# An antibody Fv against a DUF1257 domain-containing protein

The starting design is an antibody Fv that lies across a charged helical stretch of a DUF1257 domain-containing protein from an Armatimonadota bacterium. All structures and outcomes here come from computation, so real binding may differ.

Target: MSRYVMVKTQLRDLRLLRETLQGMGCSVQEGAAVRLMAGERRADLVAQTPAGSVGFVQAGEDVRAVGMEELLRREAFRRFLEQVTQQYARRQVMAEAERAGYRLVEETVEADNTIRLVVRRW

Starting design: VH: EVQLVQSGAEVKKPGDSLKISCKGSGYTFTDYWIGWVRQKPGKGLEWMGIIYPDDSDTRYSPSSLGQVSISVDKSISTAYLQWSSLKASDTAMYYCARQRDDEFYYDLTYDLEYWGQGTLVTVSS VL: QSVLTQPPSVSAAPGQKVTISCSGSNSNIGENYVSWYQQLPETAPKLLIYENSKRPSGIPDRFSGSKSGTSATLGITGLQTGDEADYYCGTDGDNVSTQVFGTGTKVTVL

HC and LC mark the binder's heavy and light chains, each numbered sequentially, and unprefixed residues are the target's. CDR-H3 reaches from the strand at V7 and K8 to the helical residues R73, R78 and L81. The light chain meets R73 and E75, while CDR-H2 sits by R3 and E69.

## Round 1: HC R59K

HC R59, in CDR-H2, forms a salt bridge with E69 and rests against the similarly charged R3. Under HC R59K, the predicted interaction with the target is essentially unaffected.

Lysine keeps the bridge and leaves R3, suggesting that either positive side chain can serve E69. The starting design remains the working design.

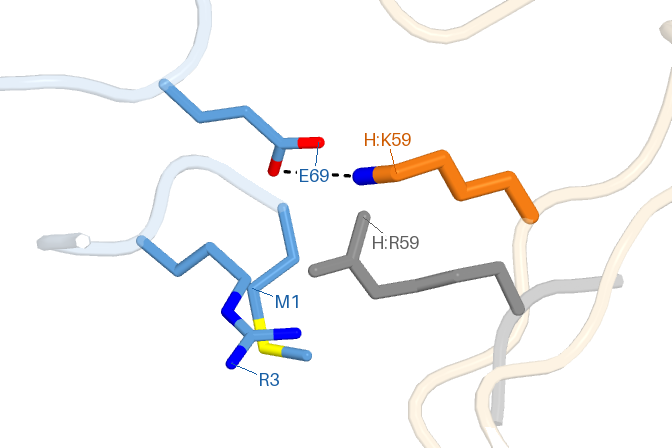
HC R59K beside target R3 and E69, with the old side chain gray, the new one orange and target residues blue. Each close-up shows one of several predicted models, with close polar atoms joined by dashes; only those that persist from model to model count as bonds in the text.

## Round 2: HC L108R

HC L108, in CDR-H3, nestles against V7, L72 and R73, with backbone hydrogen bonds to R73 and R78. Modeling suggests that, upon HC L108R, the binder loses a great deal of affinity.

No reliable pose emerges, and the mutation is dropped. A long, charged side chain probably suits neither the hydrophobic V7 and L72 nor the positive R73.

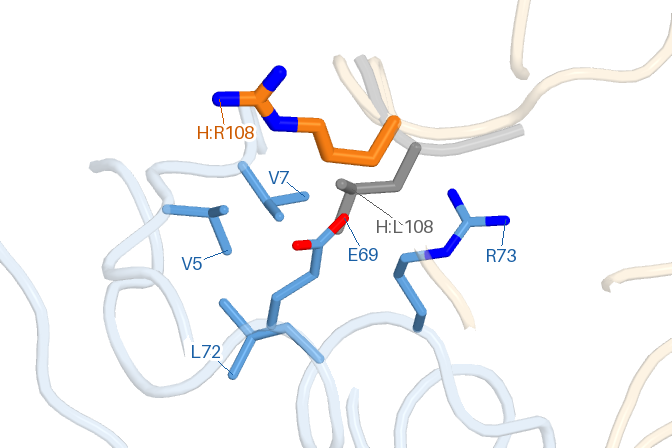
HC L108R with target V7, L72 and R73.

## Round 3: HC Y110D

HC Y110, also in CDR-H3, hydrogen-bonds to E69 and leans on R73. Think of HC Y110D as a downgrade to predicted binding.

The complex can no longer be placed with confidence, so tyrosine stays. Aspartate might seem a partner for R73, but it removes the ring and likely brings negative charge near E69.

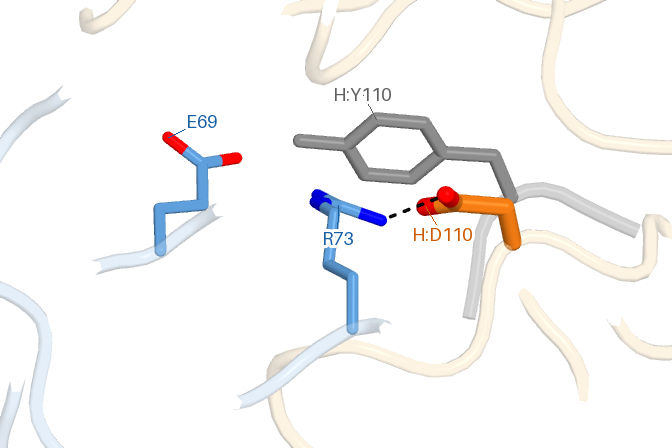
HC Y110D with target E69 and R73.

## Round 4: HC F104I

HC F104, in CDR-H3, lies against Q10 and T85. The HC F104I variant is predicted to bind about as well.

Isoleucine still meets Q10, gives up T85 and makes a backbone-to-backbone hydrogen bond with K8. An aromatic ring appears dispensable in this setting, but the working design is unchanged.

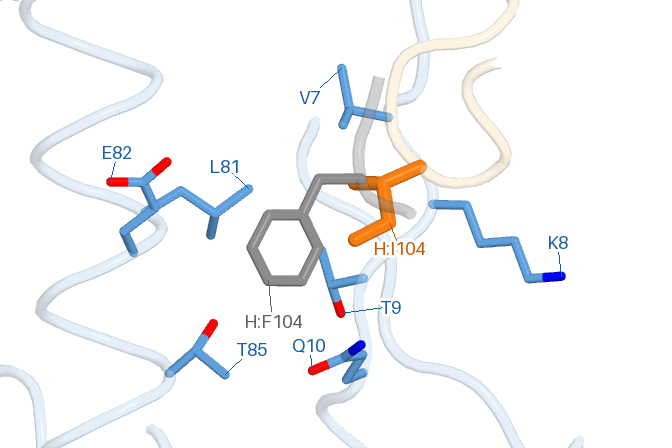
HC F104I with target K8, Q10 and T85.

## Round 5: HC R59K and LC E31R/E51L

Alongside HC R59, the partner of E69, two acidic residues change. LC E31 in CDR-L1 shares a backbone hydrogen bond with E75, and LC E51 in CDR-L2 sits near the similarly charged E82. Under these mutations, the modeled interaction is about the same.

HC K59 and LC R31 preserve the links to E69 and E75. LC L51 removes the acid near E82 and only grazes R78, while LC R31 now presses against the positive R74. One repulsion may simply replace another, and none of the three is kept.

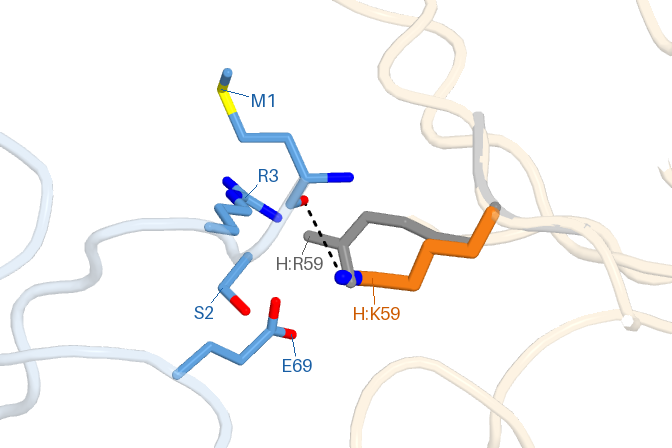
HC R59K near target R3 and E69, with the old binder laid onto the new pose.

## Round 6: HC D31K

HC D31, in CDR-H1, has no lasting contact with the target. Modeling suggests that, upon HC D31K, the binder retains its affinity.

Lysine finds no partner either, so the charge reversal is probably too remote to matter. It is not carried forward.

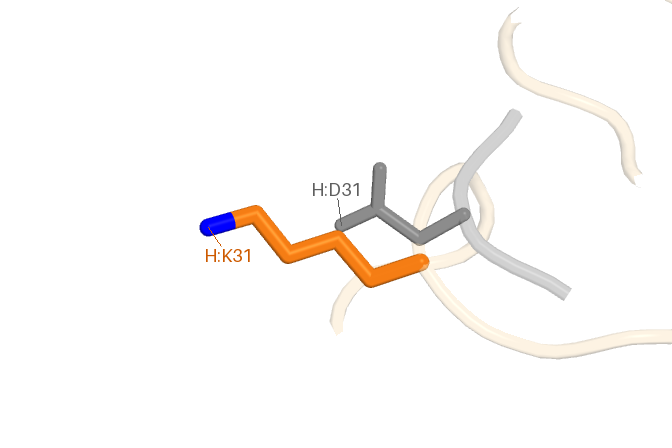
HC D31K, with no target residue close enough to be drawn.

## Round 7: LC D92L/V96G/S97D

In CDR-L3, LC D92 forms a salt bridge with R73, and LC S97 brushes E69. LC V96 contacts E69, E70 and R73, and its backbone hydrogen-bonds to R73. Think of this set as a predicted downgrade to binding.

The pose becomes uncertain, and the set is discarded. Losing the bridge, removing the valine side chain and placing an acid by E69 could each contribute.

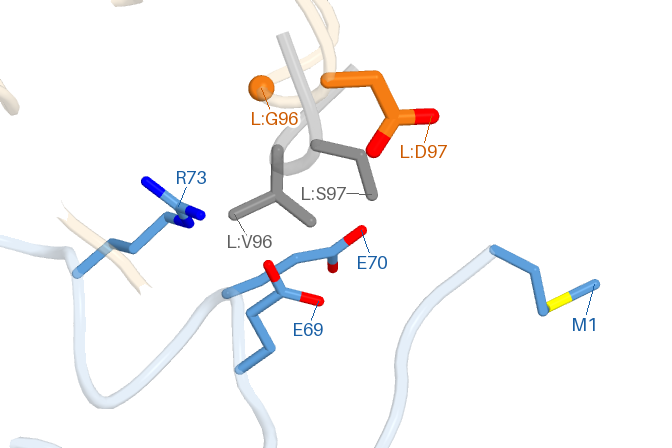
LC V96G/S97D with target E69, E70 and R73.

## Round 8: HC Y106H

HC Y106, in CDR-H3, rests on the strand residue K8. The HC Y106H variant is predicted to bind far better and becomes the working design.

Histidine itself makes no stable contact. Instead, HC F104 gains packing on K8 and T9 and a backbone hydrogen bond with K8, while HC Y105 and HC L108 lose some contacts. The smaller ring may let the loop settle along the strand, though the contacts do not fully explain so large a gain.

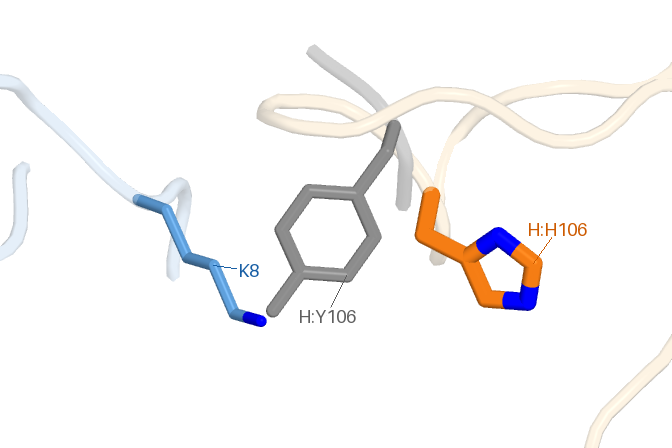
HC Y106H beside target K8.

## Round 9: HC E103F/D107G and LC Q99L

All three original residues make only glancing contact: HC E103 with K8 and HC D107 with R3 from CDR-H3, and LC Q99 with R73 from CDR-L3. Under these mutations, the predicted interaction is favored, and all three enter the working design.

The pose shifts. HC F103 lies on Q10 and hydrogen-bonds to it through the backbone, HC G107 skims V7, and LC L99 has no persistent partner. HC D102 gains a salt bridge with R78, although the positive HC R100 is also close by, and HC F104 trades K8 and T9 for E82. Added ring surface and glycine's flexibility may help reseat the loop, but no single mutation can be credited.

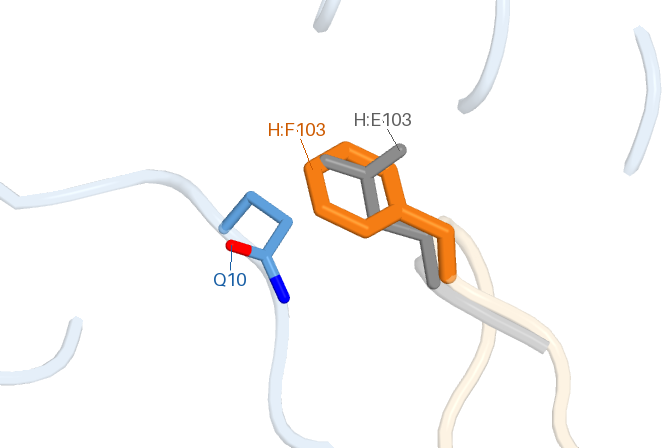
HC E103F beside target Q10, with the old binder laid onto the new pose.

## Round 10: HC T109D and LC Y33D/V96I

HC T109, in CDR-H3, grazes R78, while LC Y33 in CDR-L1 spreads across E75, R78 and R79. LC V96 sits on E69 and E70 and keeps its backbone bond to R73. Modeling suggests that, upon these mutations, the binder loses much of its affinity.

No dependable pose is found, and the set is rejected. Replacing a broad ring with an acid beside E75 is a plausible cause, though the other two mutations may share the blame.

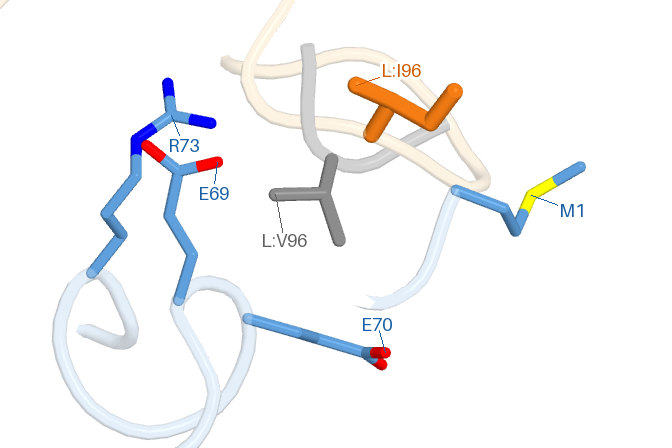
LC V96I near target E69, E70 and R73, with the variant laid onto the earlier design's pose.

## Round 11: HC T58S/F103S and LC K54R

HC F103 holds Q10 through both ring and backbone. HC T58 in CDR-H2 just reaches R3, as LC K54 in CDR-L2 does E82. Think of this combination as a downgrade to expected binding.

HC S58 still brushes R3, and HC S103 keeps the hydrogen bond to Q10 but loses the packing. LC R54 bridges to E82 yet approaches the positive R79. LC S97 gains a hydrogen bond to E69, while LC V96 lets go of E70 and R73. The lost contacts and new repulsion may outweigh the added bonds, and the working design stands.

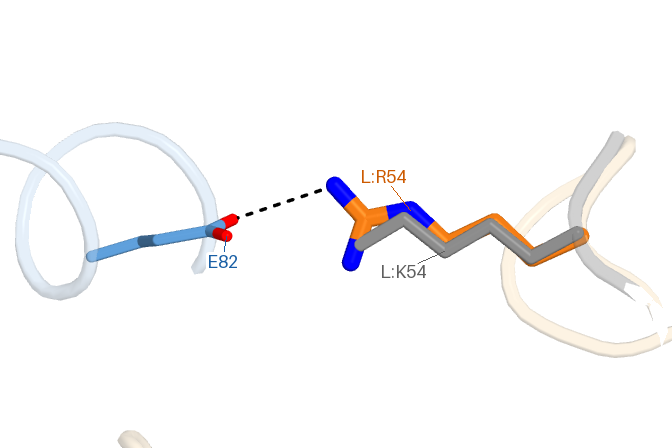
LC K54R beside target E82.

## Round 12: HC Y105F

HC Y105, in CDR-H3, now fills a largely hydrophobic patch formed by V7, L72, R73, F77, R78 and L81. The HC Y105F variant is predicted to bind worse, so tyrosine is retained.

Phenylalanine keeps V7, F77, R78 and L81 but no longer reaches L72 or R73. The tyrosine shows no hydrogen bond in this pose, so its hydroxyl may matter mainly for reach and fit.

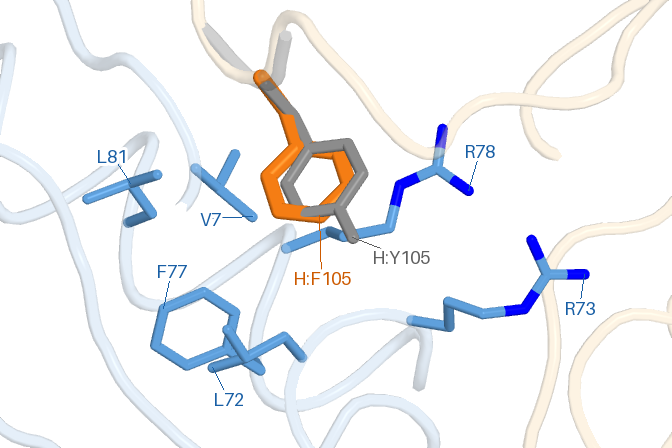
HC Y105F among target V7, L72, R73, F77, R78 and L81.

## Round 13: HC D102E/Y105N/L108E

HC D102 pairs with R78, HC Y105 occupies the hydrophobic patch, and HC L108 holds R73 by packing and a backbone hydrogen bond. Under these CDR-H3 mutations, the predicted interaction is strongly disfavored.

The model yields no trustworthy pose, and the mutations are set aside. Asparagine likely underfills the patch and glutamate may be too polar to replace leucine, while HC D102E cannot be judged separately.

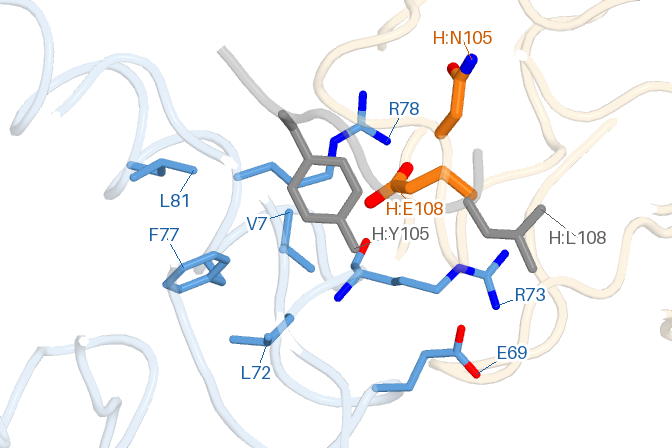
HC Y105N/L108E near target V7, L72, R73, F77, R78 and L81, with the variant laid onto the earlier design's pose.

## Round 14: LC Y33P/N52H/D92H

LC Y33 covers E75, R78 and R79, LC N52 in CDR-L2 hydrogen-bonds to E75, and LC D92 pairs with R73. Modeling suggests that, upon these mutations, affinity falls sharply.

The binder has no well-defined placement, and the set is dropped. Disturbing contacts with both E75 and R73 probably costs too much, and proline may also distort CDR-L1.

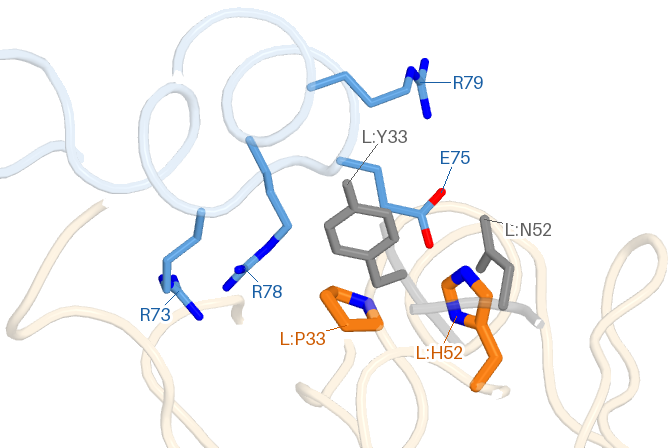
LC Y33P/N52H with target R73, E75, R78 and R79.

## The design with HC E103F/Y106H/D107G and LC Q99L

The best design overall combines rounds 8 and 9. It is predicted to bind far better than the start, with a confidently modeled interface in which HC H106 now rests on K8 and T9 and hydrogen-bonds to Q10.

Final design: VH: EVQLVQSGAEVKKPGDSLKISCKGSGYTFTDYWIGWVRQKPGKGLEWMGIIYPDDSDTRYSPSSLGQVSISVDKSISTAYLQWSSLKASDTAMYYCARQRDDFFYHGLTYDLEYWGQGTLVTVSS VL: QSVLTQPPSVSAAPGQKVTISCSGSNSNIGENYVSWYQQLPETAPKLLIYENSKRPSGIPDRFSGSKSGTSATLGITGLQTGDEADYYCGTDGDNVSTLVFGTGTKVTVL

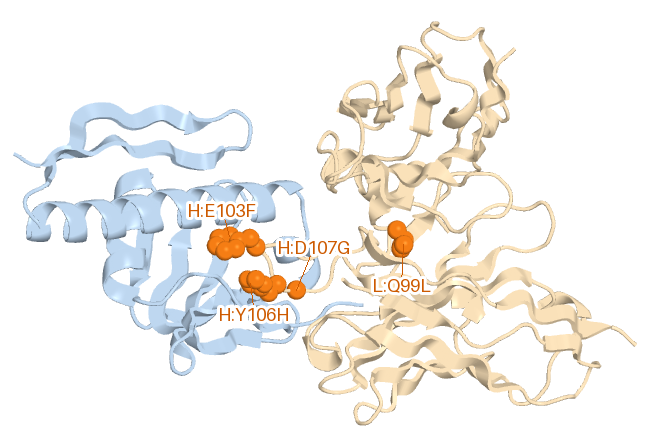
The whole final complex, with the target pale blue, the binder pale orange and the side chains that differ from the start as orange spheres.

## What this target wants

The predictions favor a CDR-H3 that fits both the helical face and the neighboring strand. That means tyrosine at HC 105 for the hydrophobic patch, leucine at HC 108 and tyrosine at HC 110 against R73, and histidine over tyrosine at HC 106. Phenylalanine at HC 103 suits Q10, though it was only tested alongside other mutations.

Around this core, the modeled interface pairs acids at HC 57, HC 102 and LC 92 with R3, R78 and R73, and a positive side chain at HC 59 with E69. LC Y33, LC N52 and the framework residue LC K67 surround E75, while LC V96 covers E69 and E70. Support for LC 33, 52, 92 and 96 comes from their contacts and from grouped mutations only.

The predictions argue against charge at HC 108, aspartate at HC 110 and trimming the tyrosine at HC 105. Because acidic and basic residues are interleaved on this surface, a new charge should be checked against every neighbor it could reach.